A Nanobody Against 6,7-Dimethyl-8-ribityllumazine Synthase

The surface covered by this nanobody was a largely helical patch on 6,7-dimethyl-8-ribityllumazine synthase, a riboflavin biosynthesis enzyme from Gammaproteobacteria. All structures and binding effects described here were inferred by computation, and none was observed in an experiment.

Target sequence: MSKPNIILVVSMFHETIATSLESSAKKYLKFMINDKYEPKIYHVASEVEIPLACQRIFKKDHPDAIVALGSVIKGETDHYDYVCRMVSQGCMQVSLQANKPIGFGILTTHTKQQALARISEENDKAVETVDTILDFLNKIP

Starting nanobody sequence: EVQLVESGGGLVQAGGSLRLSCVASGITLYRRGMAWYRQPPGNERDWVATIGRSVTNYADSVKGRFTVSRDNAKNTLYLQMNSLEPEDTATYYCWDYNKGIWGQGTLVTVSS

Structure prediction before any mutation:
Amino acid sequence: MSKPNIILVVSMFHETIATSLESSAKKYLKFMINDKYEPKIYHVASEVEIPLACQRIFKKDHPDAIVALGSVIKGETDHYDYVCRMVSQGCMQVSLQANKPIGFGILTTHTKQQALARISEENDKAVETVDTILDFLNKIP
Amino acid sequence: EVQLVESGGGLVQAGGSLRLSCVASGITLYRRGMAWYRQPPGNERDWVATIGRSVTNYADSVKGRFTVSRDNAKNTLYLQMNSLEPEDTATYYCWDYNKGIWGQGTLVTVSS
């Protein structure tokens, strides 16, 4: 398989978690492809911006896949449910429209501690997501 | 306790073949990023091959001669080494990406 063109789209709403996910995704891509691999990276302010960003990126940059990274942590309002629905359904629609995969590396948790547990070395969401995307591109080109 | 144990090394003549094994315990190799490295005598460890869920990658020096694979049922990583050259002489190590754990190594000596 030739070197895939993977773009990262990172919501910076939870900056510490976002920075960790981005770093993990970059590191795993280098491990899997080569140590000089540098994915193009786009930052957005919040998760709800991710689907439209992905749509524009597919049209502009023509990557083989996008890995979307971020976190949505439940608050005291119904905002959590709406954000999770918008980002998940929006990414699915964009992916199908573009006929290209979007790796859903967005944590949806009830607490910040649950999100921190998914950026650990053993159980890193970004690593899992990149691995899944690379496997998909290899098996279903 | 996570442990990686390499085996299958030995002495082989140039042009020959060997298959190395890395048996894992305490972790499952299913869906894990793994790699083979080698350390030639008196030198630093060099990357040899990487395997993710299905994608593999190789150092230019071994491409076309070495094949990395995984048997999930035996929880074992393999390195098939063909057309061996004296420059392939090294201690070979498997490595787990998630835990950053090394095996103890297995020595491969390729004589001319």

Residues are numbered sequentially along each chain, without an antibody numbering scheme. On the target, one helix presented Y28, F31, M32 and I33, and another presented D131, T132, L134, D135 and N138. The N-terminus and a loop carrying E122 completed the patch. Each design was made from, and compared with, the parent sequence, meaning the best one found up to that point.

The first design carried N57F in CDR2, where the asparagine had formed a hydrogen bond with the backbone of target I33. It was predicted to bind better. The phenylalanine lay against target M1, P4, M32 and I33, although the binder's V55 lost contact with M32. Covering this nonpolar cluster with a ring was probably worth more than the hydrogen bond, and F57 entered the parent sequence.

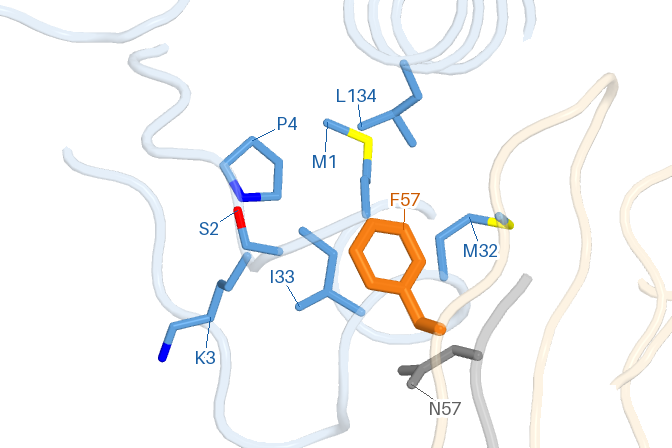
The N57F swap near target M1, P4, M32 and I33, with the old side chain in gray, the new one in orange and target residues in blue. Only one of the repeated predictions is pictured each time, with dashes for its possible hydrogen bonds; the text goes by what most predictions agree on, which may be fewer bonds.

G52P replaced a CDR2 glycine that only grazed target M32 and D131. The swap was computed to be strongly unfavorable and was dropped. No reliable model of the complex emerged, so there were no new contacts to inspect. Proline adds bulk and restricts the backbone, either of which could have disturbed the loop.

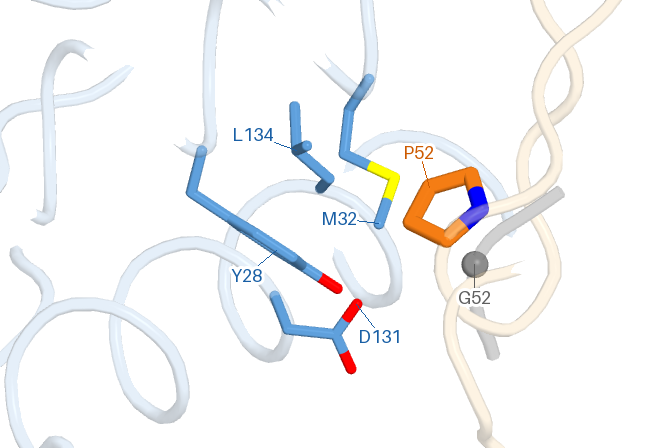
The G52P swap with target Y28, M32, D131 and L134.

T50L altered a CDR2 threonine that rested against target F31 and M32 and hydrogen-bonded to the M32 backbone. Predicted binding was much worse, and T50 stayed. Again the nanobody could not be placed with confidence. Leucine might seem suited to such nonpolar neighbors, but it is larger than threonine and lacks a hydroxyl, which this position may have needed.

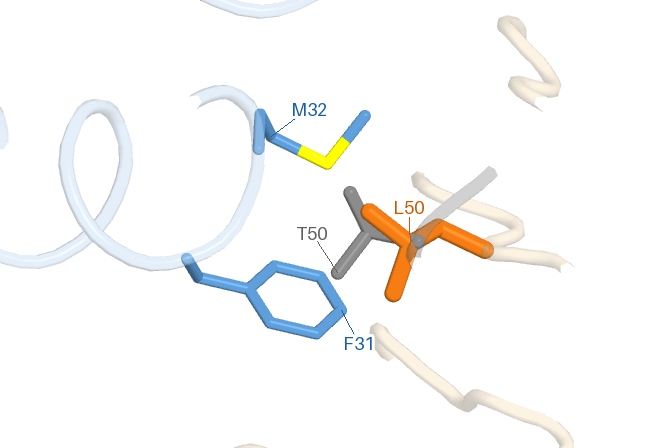
The T50L swap with target F31 and M32.

Next came R53H. This CDR2 arginine had lain along target D131 and D135, making a salt bridge to D131 and a hydrogen bond to T132. The design was predicted to bind worse and was set aside. Histidine made only a backbone hydrogen bond to D131, and a salt bridge gained between binder R32 and target E122 did not compensate. Shorter and mostly uncharged, histidine was presumably a poor partner for this acidic helix.

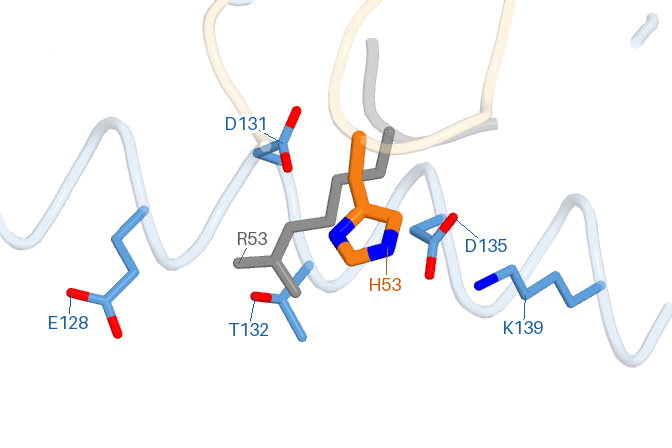
The R53H swap with target E128, D131, T132 and D135.

In CDR1, M34F exchanged a methionine that had only marginal contact with target F31. The swap was computed to be unfavorable and was not kept. Phenylalanine had just as little contact, so the interface did not explain the result. This position usually points into the core of a nanobody, where a ring may have fitted poorly.

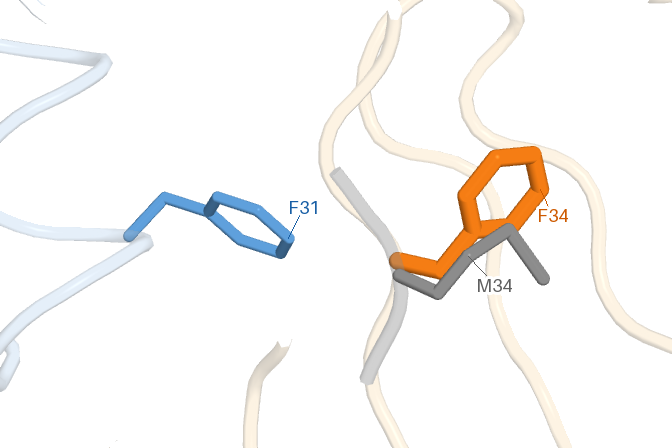
The M34F swap with target F31.

G52L returned to the glycine at the edge of target M32 and D131. This design was predicted to bind much worse and was discarded. Leucine did press against both residues, and binder W47 gained contact with target I33 and N34. However, binder R53 lost its bonds to D131 and T132, and binder S54 lost its hydrogen bond to D135. Together with the proline result, this suggested that glycine let the loop sit close to the helix. A side chain can add contacts of its own while costing its neighbors more valuable ones.

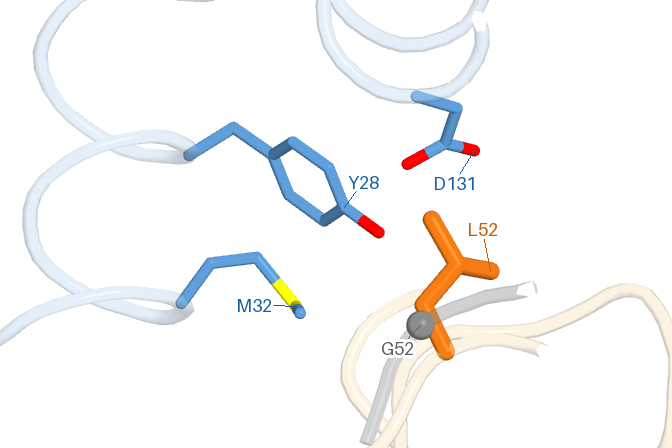
The G52L swap with target Y28, M32 and D131.

T50I+I51Y changed both the threonine bonded to the backbone of target M32 and the adjacent isoleucine, which scarcely reached M32. The pair was computed to be highly unfavorable, and neither swap was retained. I50 still met target F31 and M32 but made no hydrogen bond, while Y51 only brushed F31. Binder R53 traded its bonds to D131 and T132 for a backbone hydrogen bond to target Y28. The missing hydroxyl echoed T50L, although the bulky tyrosine could equally have displaced the loop.

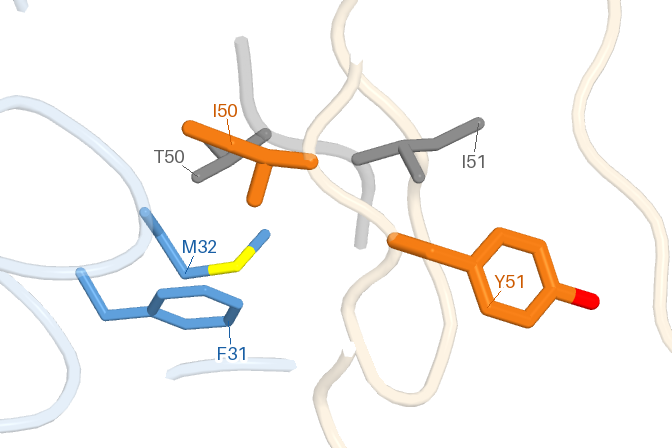
The T50I+I51Y swaps with target F31 and M32.

F57N+Y97L removed the ring covering target M1, P4, M32 and I33, along with a CDR3 tyrosine that lay against target Y28, F31 and V127. Binding was predicted to be far worse, so the parent sequence stood. The nanobody shifted, with N57 bonding to the M32 backbone and L97 touching target K27 and F31. Binder R53 lost its salt bridge. The first design had already shown asparagine to be the poorer choice at 57, so the separate cost of L97 was uncertain.

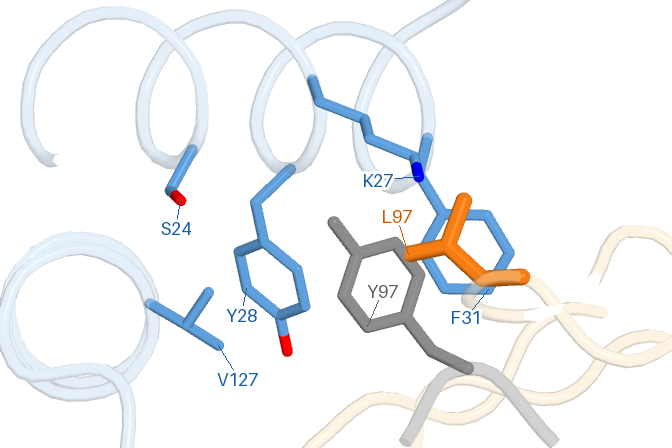
The Y97L swap, one of this pair, with target K27, Y28, F31 and V127.

V55I+Y97H paired a different replacement for that tyrosine with a swap of the CDR2 valine that contacted target M1, L134 and N138. This combination was predicted to bind much worse and was abandoned. The nanobody again moved, and its R53 salt bridge to target D131 broke. I55 retained only N138, while H97 met target K27, Y28 and F31. Both replacements for Y97 had thus lost V127 and come with a shift, hinting that the tyrosine helped seat the binder, although neither was tested alone.

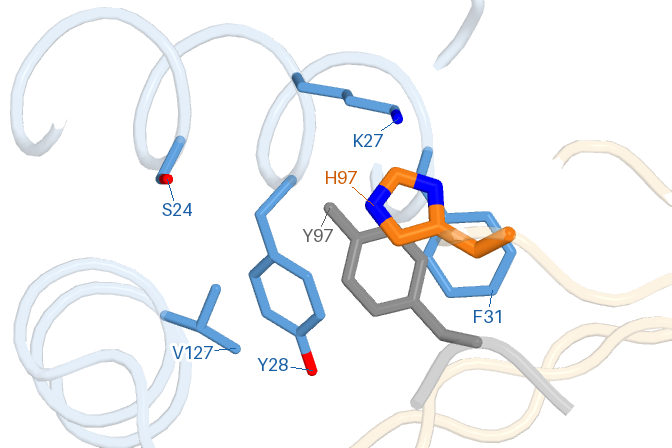
The Y97H swap, one of this pair, with target K27, Y28, F31 and V127.

G33V put a side chain on a CDR1 glycine that had made only light contact with target Y28 and F31. The computed effect was strongly unfavorable, and the swap was rejected. Valine touched both rings, but binder R53 left D131, T132 and D135 and paired with target E128 instead. A branched, nonpolar group here may have nudged the neighboring CDR2 out of place.

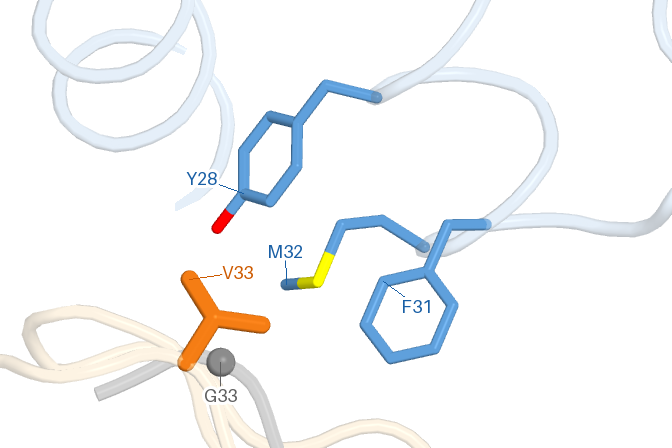
The G33V swap with target Y28, F31 and M32.

M34L+F57N combined a swap of the methionine on the fringe of target F31 with removal of the ring from the cluster around target M1 and P4. It was predicted to bind worse and went no further. L34 remained peripheral, and N57 recovered its original hydrogen bond to the backbone of target I33. Losing the phenylalanine could have accounted for the decline, leaving the effect of L34 unresolved.

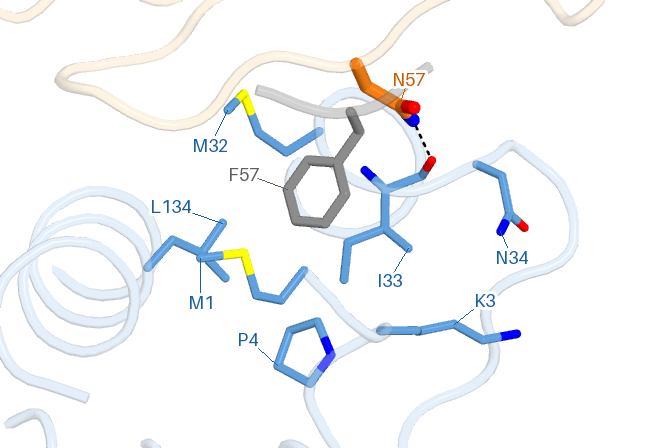
The F57N swap, one of this pair, with target M1, P4, M32 and I33.

V55Q revisited the valine beside target M1, L134 and N138. The swap was computed to be favorable. Glutamine kept those contacts, reached target M32 and formed a hydrogen bond with D131. Its methylene groups and amide tip probably suited this boundary between nonpolar and acidic surface, offering a reach and polarity that valine and isoleucine lacked. Q55 joined F57 in the parent sequence.

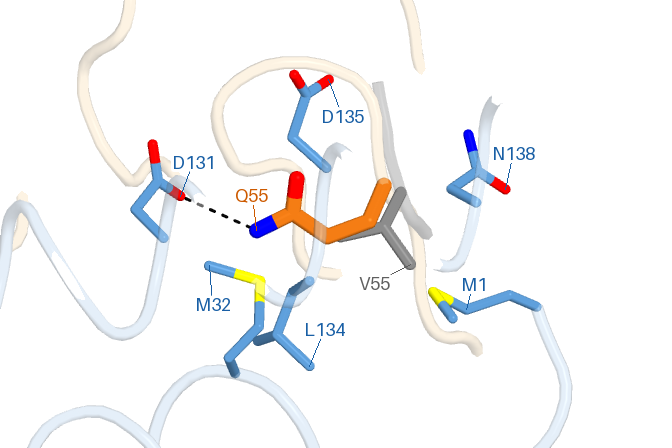
The V55Q swap with target M1, M32, D131, L134 and N138.

S54V replaced the CDR2 serine that hydrogen-bonded to target D135 and N138 and touched K139. The design was predicted to bind far worse, and the serine was retained. The calculation gave no dependable arrangement of the two proteins. Valine cannot make side-chain hydrogen bonds, and it probably placed nonpolar bulk against groups that needed a polar partner.

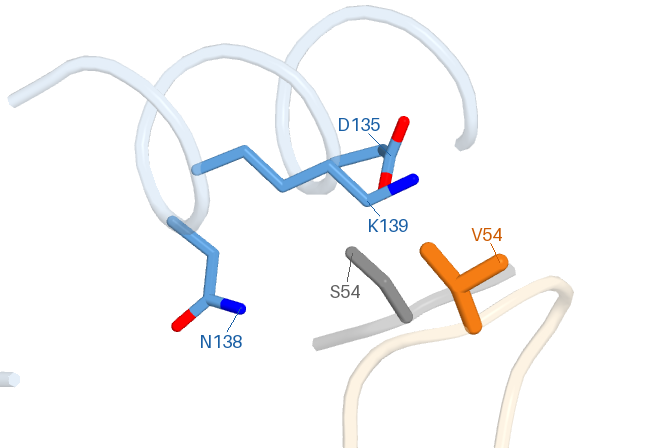
The S54V swap with target D135, N138 and K139.

G33S+N98K changed the glycine lying just off target Y28, F31 and M32, together with a CDR3 asparagine that in the parent sequence hardly contacted target E121 and E122. This design was predicted to bind better. S33 nestled against Y28 and hydrogen-bonded to it, and unlike valine it left the R53 contacts intact. K98 lay along E122 and bonded to its backbone, while binder K99 lost contact with that residue. Framework residue W47 also met target N34. Either swap or both could have supplied the gain, and both passed into the parent sequence.

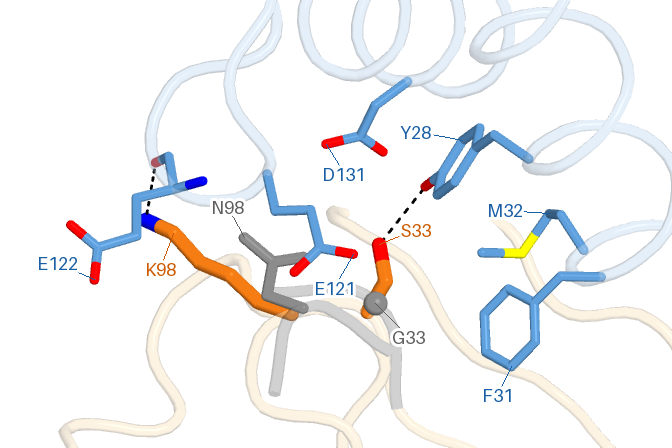
The G33S+N98K swaps with target Y28, F31, M32, E121 and E122.

S54W introduced a large ring in place of the serine bonded to target D135 and N138. It was computed to be very unfavorable and was not adopted. As with valine, no trustworthy complex was obtained. Tryptophan has a hydrogen-bond donor, but it was unlikely to reproduce the close fit of a small hydroxyl.

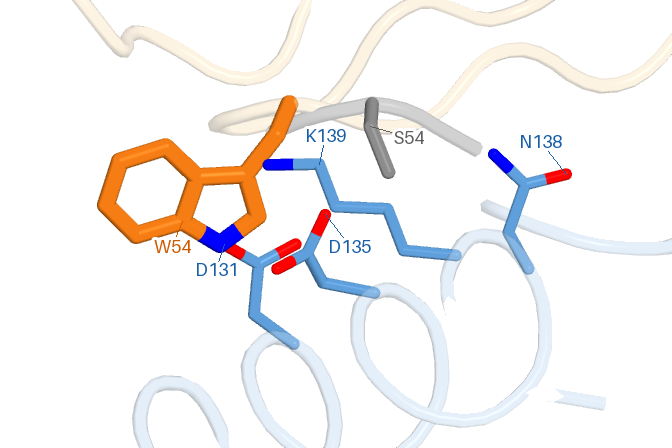
The S54W swap with target D135, N138 and K139.

R53M+S54F replaced both the arginine engaged with target D131, T132 and D135 and the serine engaged with D135, N138 and K139. Predicted binding fell sharply, and the parent sequence was unchanged. M53 kept a backbone hydrogen bond and contact with D131 but made no salt bridge, and F54 merely leaned on D135. The swaps could not be separated, but each position had already fared worse when its polar side-chain bonds were removed.

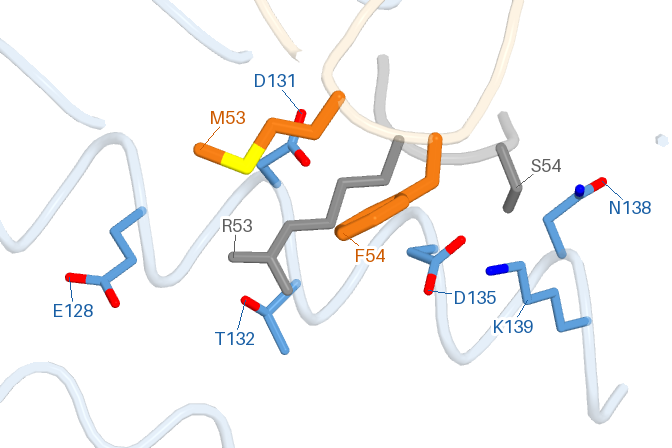
The R53M+S54F swaps with target D131, T132, D135 and N138.

R53Y+F57N exchanged the arginine paired with target D131 and the phenylalanine covering target M1, P4, M32 and I33. The design was predicted to bind much worse and was left behind. Y53 touched only target D135, N57 bonded to the I33 backbone, and binder T50 lost its hydrogen bond to M32. Giving up the charge pair and the nonpolar cover together probably weakened separate parts of the interface.

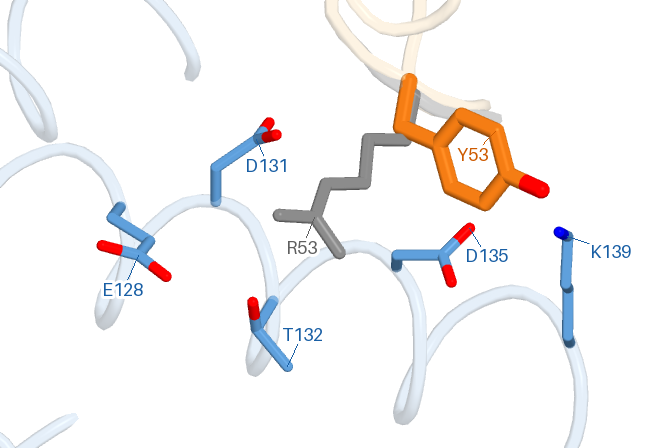
The R53Y swap, one of this pair, with target D131, T132 and D135.

The best design overall carried G33S+V55Q+N57F+N98K. It was predicted to bind far better than the starting nanobody, and its interface was modelled with confidence.

Final nanobody sequence: EVQLVESGGGLVQAGGSLRLSCVASGITLYRRSMAWYRQPPGNERDWVATIGRSQTFYADSVKGRFTVSRDNAKNTLYLQMNSLEPEDTATYYCWDYKKGIWGQGTLVTVSS

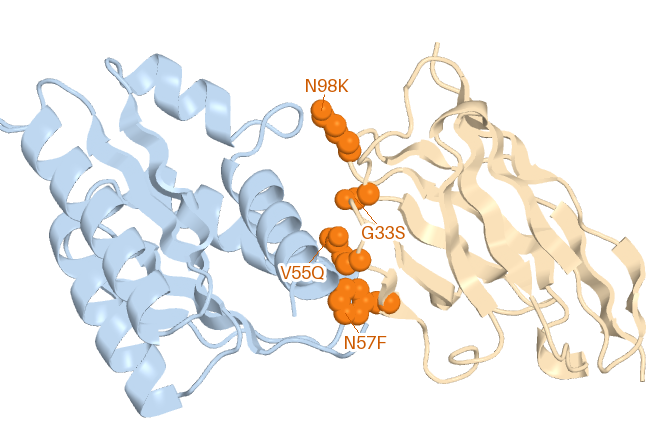
The whole final complex, with the target in pale blue, the nanobody in pale orange and side chains that differ from the start as orange spheres.

For this target, the predictions favored a binder whose CDR2 matched both nonpolar and acidic surface. They favored an aromatic ring at binder position 57 over target M1, P4, M32 and I33, and a glutamine at 55 spanning from that cluster to D131. The acidic helix was best served by a long, positive arginine at 53 and a small hydroxyl at 54. Around target F31, the preferred arrangement kept binder A35, W95 and Y97, with T50 also bonding to the M32 backbone. A small polar serine at 33 facing target Y28 and a lysine at 98 beside target E122 were favored as a pair.

The predictions argued against replacing glycine 52, putting valine at 33 or phenylalanine at 34, and substituting larger nonpolar residues at 50 or 54. Replacing Y97 also looked risky, though it was tested only in combination. Added contact was computed to help when it preserved the polar bonds of R53 and S54, and designs that broke them were consistently predicted to bind worse.